Side-chain recognition between a minibinder and a lactate racemase C-terminal domain protein

The target was a lactate racemase C-terminal domain-containing protein from Bacillota: MYKRNIPEKVDVVIASCGGYPKDINLYQAQKGLENASYAVKDGGSIILLAECGEGLGDATFEYWMLRAKTPHDCVEWIKREFKIGAHKVAVICMVLETAKVYLVSNLDDALVKDIFFIPAETVQKALDTALKEYGQDAKVLVLPYANSTLPFVENAYETQEEEA

The starting design was a 63-residue minibinder: MKLSRSSGRRPLAAVIDLRGGKDREKTIEVERNGKKITITVDADADVDVDVDDDAVLITITEN

A model of the two together, with the target as the first chain:
Amino acid sequence: MYKRNIPEKVDVVIASCGGYPKDINLYQAQKGLENASYAVKDGGSIILLAECGEGLGDATFEYWMLRAKTPHDCVEWIKREFKIGAHKVAVICMVLETAKVYLVSNLDDALVKDIFFIPAETVQKALDTALKEYGQDAKVLVLPYANSTLPFVENAYETQEEEA
Amino acid sequence: MKLSRSSGRRPLAAVIDLRGGKDREKTIEVERNGKKITITVDADADVDVDVDDDAVLITITEN
């Protein structure tokens, strides 16, 4: 895992999982999403690139991700019943509470929507959609190996990211 | 700047065409190990690109 200092959190993170085997399924690709979440502002967007040719991957992970009706439902019952092995689901759902997640993958769009992601045909289409939400200025961070890159803000003394 | 690793990773190849010239869209292409991420931005936008070993930070100011 590489730590990568960035000057501030960004509006959009474009996170590629770096190809096979890191993006063989969503269970493996989820690490890139988690790493990207440390760089994105609340209310921002993450564009995750992962082929996911073998689907969601882990059966326990799949069961929990598909059981929730909303990301909030997932966060609520995980908060009440912390279980070993459900931590990846909890991380994803907490990210979804604070950011939109676009997924560029080979997964069926219906499946992508079922896990609360926004299916996107291309990075550019996802980016265009996301940028419409941030007004005239936007910061975009590209992590071409998101599974192995941990972004962080050094000396984060709250000089930015003020909510109105 | 974080430490660089010896071997195992190649530096990011970024091809940045911000010349626009004739109201062409600006393009940032990030490549590593044959995989490309290409972003186009409106010709009128101001774009600043900061390239590092593992990351590219792009600041877009729409006009």

The site centred on a target strand, where Ala138, Val140 and Val142 formed backbone hydrogen bonds with Ile60, Ile58 and Val56 of the binder's fifth strand. Binder Asp52 and Asp54 made salt bridges to target Arg4, while the binder's third strand met a target helix at Gln124 and Leu127. All structures and binding outcomes described here were computed from models of the complex, and none was measured. Each variant was compared with the baseline, the best design up to that point.

1. The first variant combined Arg32 to Val, Val41 to Ala and Glu62 to Lys. Arg32, in the second strand, had rested against target Tyr145, Glu62 had paired its backbone with target Gln136, and Val41 had made no lasting contact. Put simply, the mutations were predicted to make the binder stick more tightly, and this became the baseline. The pose shifted: Val32 grazed target Ser16, Leu49 and Val142, Lys62 made a backbone hydrogen bond to target Asp137, and binder Ile37 and Ile39 gained packing against target Val123 and Val140. Added nonpolar contact may have outweighed the hydrogen bonds lost, though no single mutation could be credited.

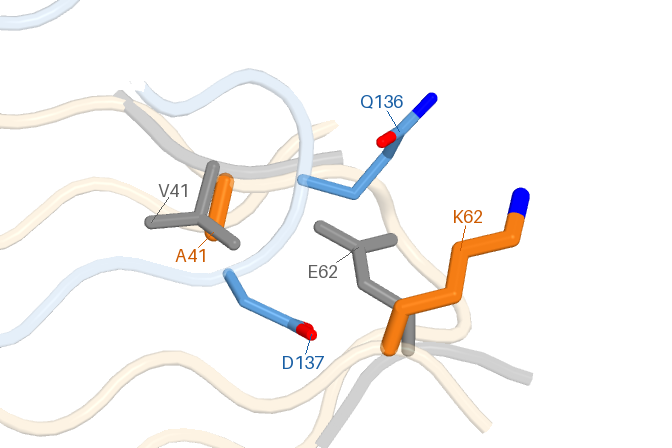
Glu62 to Lys and Val41 to Ala with target Gln136 and Asp137, the old binder laid onto the new pose; old side chains are gray, new ones orange and target residues blue. These views use one predicted model apiece and draw its polar contacts as dashes; only those that persist from model to model count as bonds in the text.

2. Ser6 to Arg, Leu12 to Asn and Val56 to Leu came next. Ser6 had no steady partner, Leu12 had touched target Pro144, and Val56 had lain against target Val142. As for predicted binding, it hardly changed, and the baseline stayed. Arg6 approached the like charge of target Arg4, Asn12 met target Pro144 and Tyr145, and Leu56 preserved the strand pairing. Small gains and losses may have cancelled.

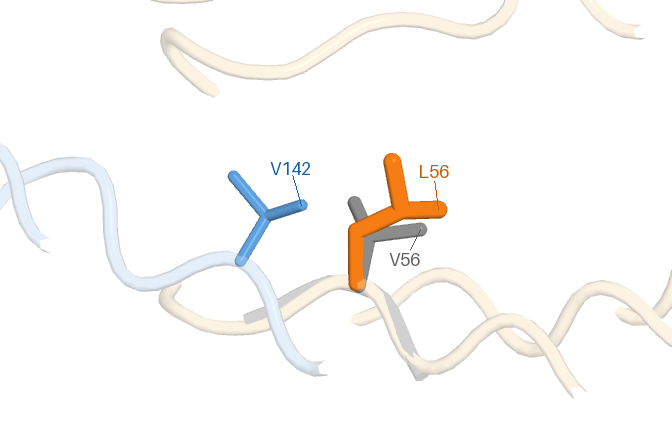
Val56 to Leu beside target Val142.

3. This variant carried Gly8 to Leu, Leu12 to Val and Val32 to Met. Gly8 had made no stable contact, Leu12 had met target Pro144, and Val32 had only brushed the target. Its predicted affinity stayed about level with the baseline, which was retained. Val12 still touched target Pro144, and Met32 reached target Ile14, Ser16, Leu49, Val142 and Pro144, while binder Asp54 lost target Thr149. The patch apparently had room for a longer nonpolar side chain, without net benefit in this combination.

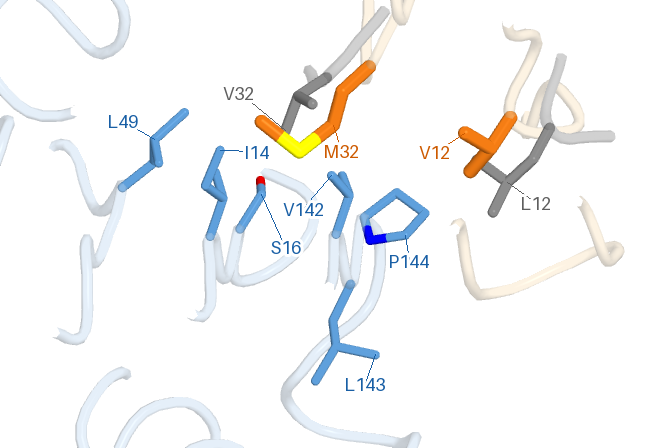
Val32 to Met and Leu12 to Val among target Ile14, Ser16, Leu49, Val142 and Pro144.

4. Arg9 to Met accompanied Thr38 to Gln and Ala55 to Glu. Arg9 had skimmed target Tyr145, Thr38 had made a backbone hydrogen bond to target Gln124, and Ala55 had sat against target Arg4. Of the two designs, the better predicted binder was the baseline, by far. The variant could not be placed reliably, so no contacts explained the loss. Another carboxylate beside binder Asp52 and Asp54 may have been unfavorable.

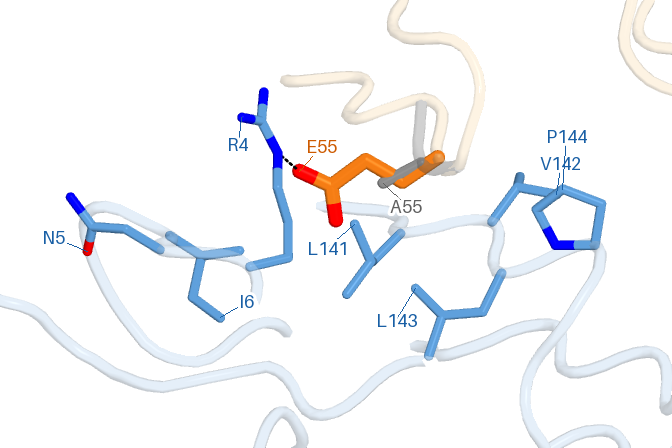
Ala55 to Glu near target Arg4, Leu141 and Leu143.

5. Val30 to Glu, Val32 to Pro and Ile60 to Val altered two strands. Both valines had touched target Val142, Val32 only lightly, and Ile60 had paired with target Ala138. One would expect this variant to bind far more weakly than the baseline. No dependable pose emerged. Proline lacks the amide hydrogen used in strand pairing, and glutamate brought charge to a nonpolar contact, so either could have contributed.

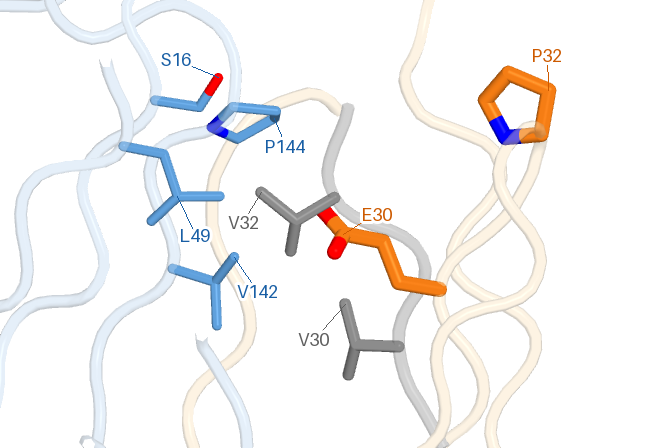
Val32 to Pro and Val30 to Glu, laid onto the earlier pose, with target Ser16, Leu49, Val142 and Pro144.

6. Val30 to Trp was joined by Asp54 to Leu and Ile60 to Gln. The old residues had, respectively, packed against target Val142, formed a salt bridge with target Arg4 and paired with target Ala138. In short, the modelled binder held on far less tightly, and its position was uncertain. Crowding at position 30, the missing charge and a polar residue at 60 were all plausible causes.

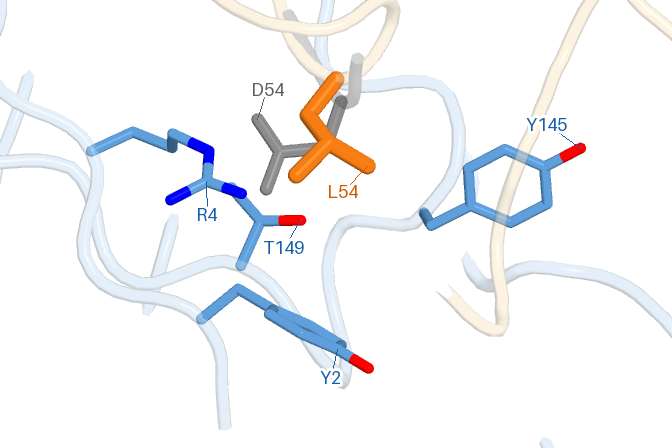
Asp54 to Leu with target Tyr2, Arg4, Tyr145 and Thr149.

7. Ala55 to Glu returned with Leu57 to Ile and Lys62 to Arg. Ala55 had contacted target Arg4, Leu57 target Pro7 and Leu141, and Lys62 target Gln136 and Asp137. Taken together, the mutations hurt predicted binding severely. Glu55 did gain a salt bridge to target Arg4 and a hydrogen bond to target Thr149, but the pose shifted. Ile57 no longer reached target Pro7, and binder Leu12, Val30 and Thr38 lost their former contacts. Attractive local bonds seemingly failed to repay the wider rearrangement.

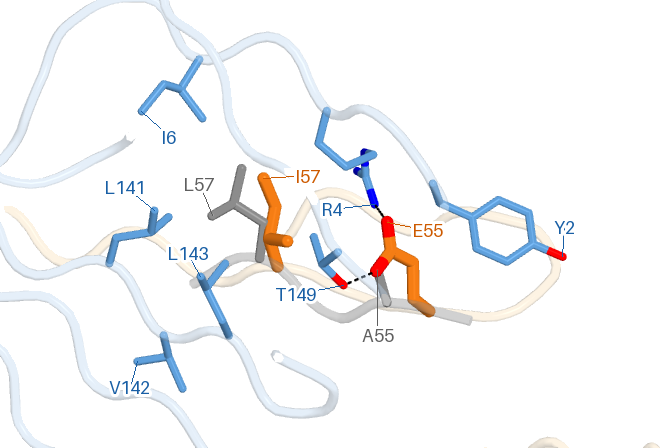
Leu57 to Ile and Ala55 to Glu with target Tyr2, Arg4, Leu141, Leu143 and Thr149, the old binder laid onto the new pose.

8. Arg9 to Leu, Leu12 to Met and Ala55 to Tyr replaced residues that had touched target Tyr145 (faintly), Pro144 and Arg4, respectively. Computed affinity remained close to that of the baseline, which was kept. Leu9 met target Tyr2, Met12 held target Pro144, and Tyr55 lay against target Arg4 and Leu141, but binder Asp52 lost its salt bridge. New packing may have offset that loss, and bulk at position 55 appeared tolerable.

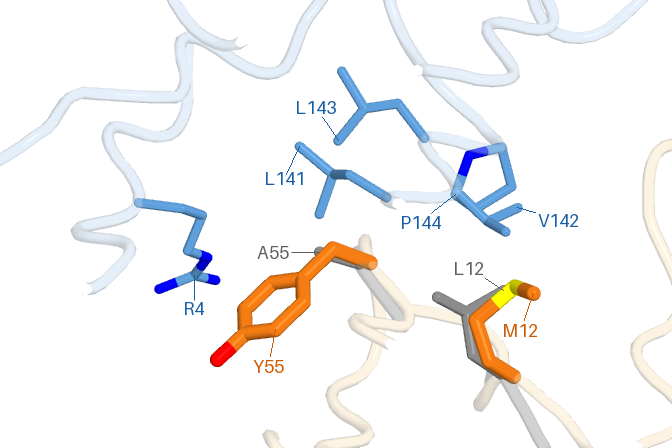
Ala55 to Tyr and Leu12 to Met near target Arg4, Leu141 and Pro144.

9. The next mutations were Arg10 to Gln, Leu57 to Arg and Ile58 to Met. Arg10 had made a backbone hydrogen bond to target Tyr145, Leu57 had covered target Pro7 and Leu141, and Ile58 had paired with target Val140. Between variant and baseline, the prediction favored the baseline. Met58 kept the pairing, but Gln10 merely brushed target Tyr145, Arg57 lost target Leu141, and binder Val30, Ile39 and Asp54 each lost some packing. A charged side chain probably suited the nonpolar surface under position 57 poorly.

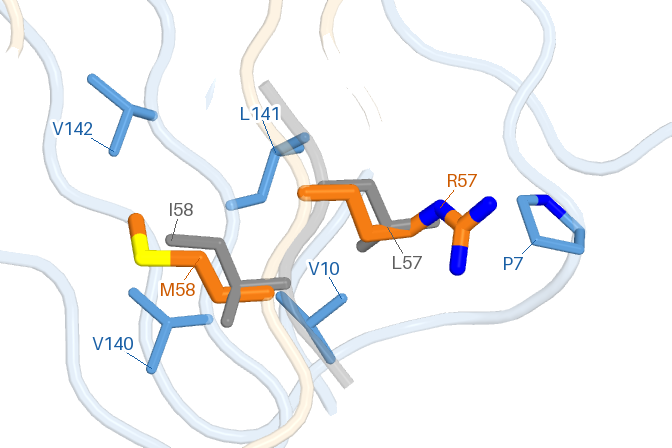
Leu57 to Arg and Ile58 to Met with target Pro7, Val140 and Leu141.

10. Ala14 to Leu came with two third-strand mutations, Lys35 to Tyr and Ile37 to Ala. Of the old residues, only Ile37 had a steady partner, target Val123. This variant would be expected to bind more tightly, and it became the baseline. Tyr35 settled against target Leu49, Val104 and Val123, Ala37 retained target Val123, and Leu14 made no lasting contact. An aromatic ring covering a hydrophobic patch was the likeliest explanation, although it was never tested alone.

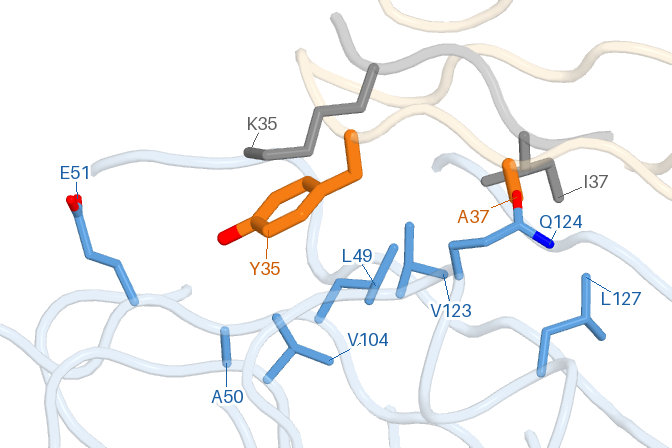
Ile37 to Ala and Lys35 to Tyr with target Leu49, Val104 and Val123.

11. Ser4 to Thr, Ala13 to Asp and Val56 to Leu were applied to the new baseline. Only Val56 had engaged the target, at Val142. Simply stated, the binder was predicted to stick less tightly. Leu56 kept its contacts, but farther along the chain Ile60 lost its packing and Lys62 its backbone pairing with target Gln136, suggesting a loosened strand end.

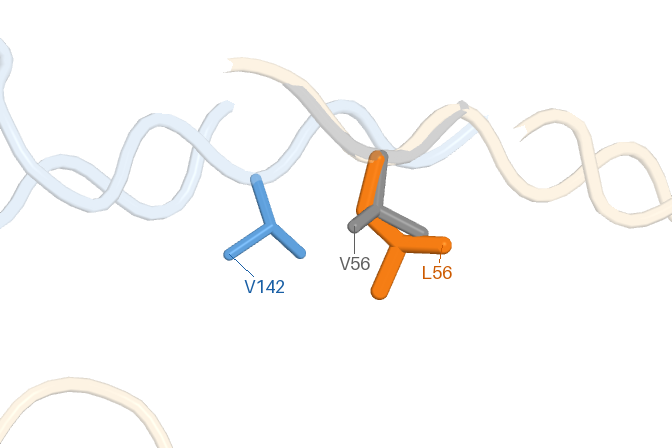
Val56 to Leu against target Val142.

12. Ser7 to Ala and Arg10 to Asp, at loop positions then without steady contacts, were combined with Val56 to Leu opposite target Val142. The effect on computed binding was harmful. Asp10 grazed target Tyr145 and Leu56 stayed paired, yet the same contacts with target Gln136 disappeared. The shared leucine was a possible cause.

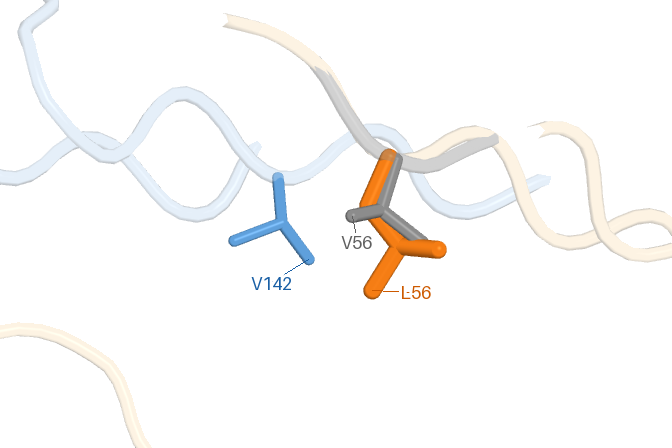
Val56 to Leu opposite target Val142.

13. Asp23 to Ser and Glu29 to Asp, neither at a regular contact position, accompanied Val56 to Leu at the contact with target Val142. The variant's modelled affinity sank below the baseline. Binder Val32 gained packing against target Val142, but Lys62 again lost its backbone pairing with target Gln136, which may have mattered more.

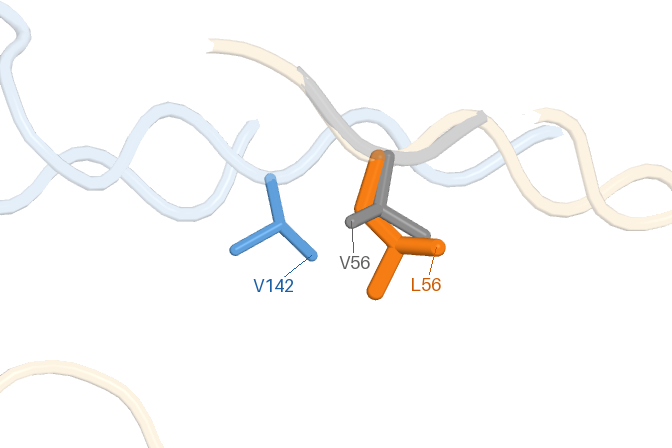
Val56 to Leu and its neighbor, target Val142.

14. Glu31 to Thr, Val49 to Leu and Val56 to Leu followed, with Val56, on target Val142, again the only old residue in steady contact. Of the pair, the baseline was the better predicted binder. Although binder Val32 gained target Val142, binder Asp42, Ile60 and Lys62 all lost interactions with target Gln136. Leu56, never isolated, may have disturbed the far end of the strand. That reading also fitted the neutral variant 2, whose baseline lacked the Lys62 backbone pairing to begin with.

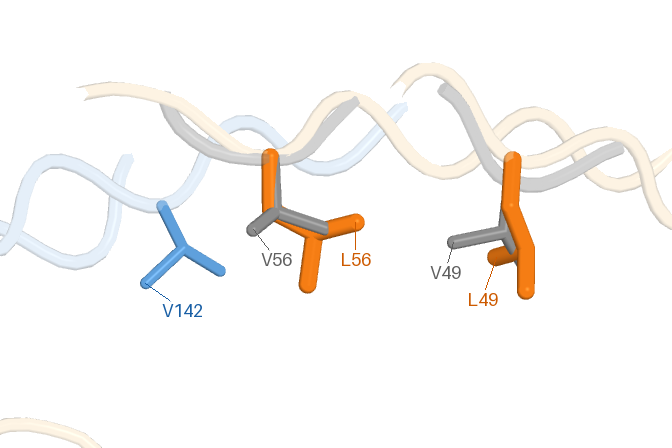
Binder mutations Val56 to Leu and Val49 to Leu with target Val142.

15. Asp52 to Tyr, Leu57 to Val and Ile58 to Asn changed the fourth and fifth strands. Asp52 had formed a salt bridge with target Arg4, Leu57 had touched target Pro7 and Leu141, and Ile58 had paired with target Val140. One would expect far weaker binding than from the baseline. With no trustworthy pose, the cause stayed open, but the set removed a charge, shortened a packing side chain and introduced a poor strand former.

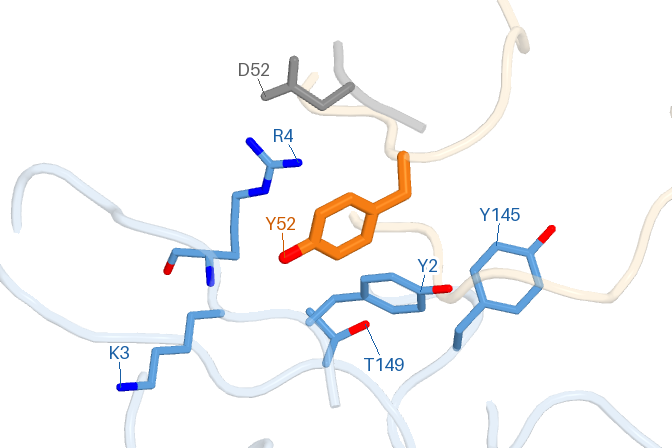
Asp52 to Tyr, laid onto the earlier pose, near target Tyr2, Arg4, Tyr145 and Thr149.

16. This variant contained Lys36 to Tyr, Asp53 to Glu and Ile60 to Thr. Lys36 had skimmed target Val123 and Gln124, and Asp53 target Pro144 and Tyr145, while Ile60 had leaned on target Gln136 and paired with target Ala138. In plain terms, the predicted grip weakened. Tyr36 and Glu53 remained peripheral. Thr60 added a hydrogen bond to the backbone of target Ala138, but both it and binder Asp42 lost target Gln136, and binder Ile39 lost target Leu127. Isoleucine's nonpolar bulk was probably worth more than the extra bond.

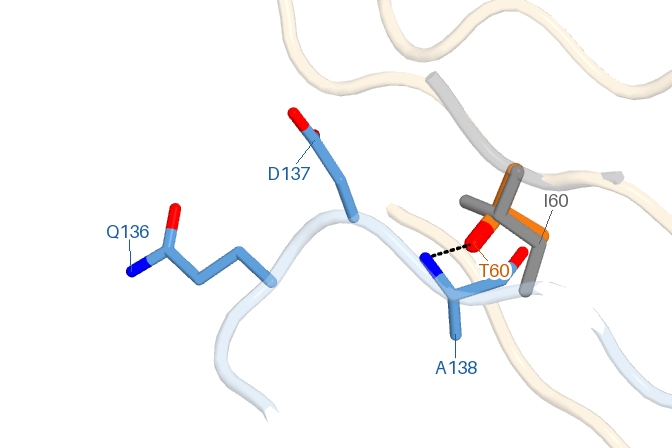
Ile60 to Thr with target Gln136, Asp137 and Ala138.

17. Val30 to Asp was combined with Tyr35 to Pro and Ala37 to Tyr. Val30 had contacted target Val142, Tyr35 target Leu49, Val104 and Val123, and Ala37 target Val123. As for binding, the prediction was a large loss, and the variant found no reliable placement. Charge against a nonpolar surface, a strand proline replacing the ring, and crowding at position 37 could each have contributed.

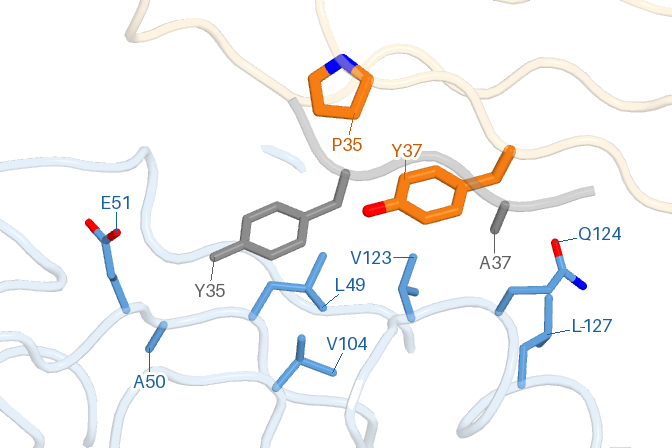
Ala37 to Tyr and Tyr35 to Pro, laid onto the earlier pose, with target Leu49, Val104 and Val123.

The best design was variant 10, predicted to bind far better than the start. It carried Arg32 to Val, Val41 to Ala and Glu62 to Lys, together with Ala14 to Leu, Lys35 to Tyr and Ile37 to Ala.

Its sequence was: MKLSRSSGRRPLALVIDLRGGKDREKTIEVEVNGYKATITADADADVDVDVDDDAVLITITKN

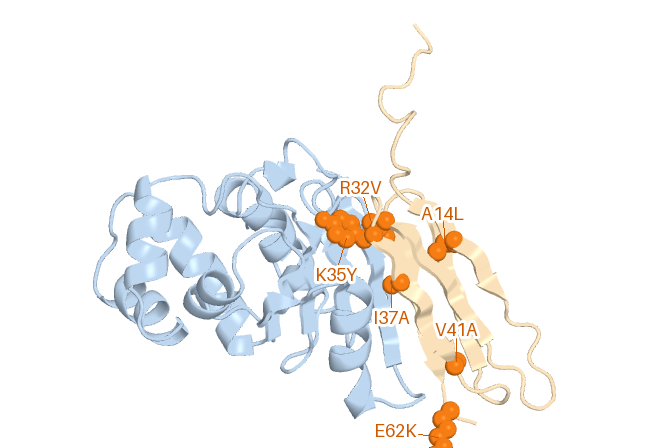
The whole final complex, with the target pale blue, the binder pale orange and side chains that differ from the start as orange spheres.

The predictions favored a binder whose residues 56 to 62 paired along the target backbone from Val142 to Gln136, supported by nonpolar side chains: Val56, Leu57, Ile58 and Ile60. Acidic residues at binder positions 52 and 54 complemented target Arg4, with an uncharged residue at 55. On the neighboring strands, the preferred arrangement placed a compact Val30 on target Val142, valine or methionine at 32, an aromatic Tyr35 over target Leu49, Val104 and Val123, a small Ala37 beside it, and Ile39 against target Leu127 and Val140.

The predictions disfavored combinations containing acidic or very large residues at binder position 30, proline at 32 or 35, glutamate at 55, replacements for Leu57 or Ile60 and, in the final background, leucine at 56. Because mutations always came in groups, these preferences remained inferences. Overall, the models favored covering the target's nonpolar surface while preserving the full strand pairing, above adding polar bonds at the expense of existing contacts.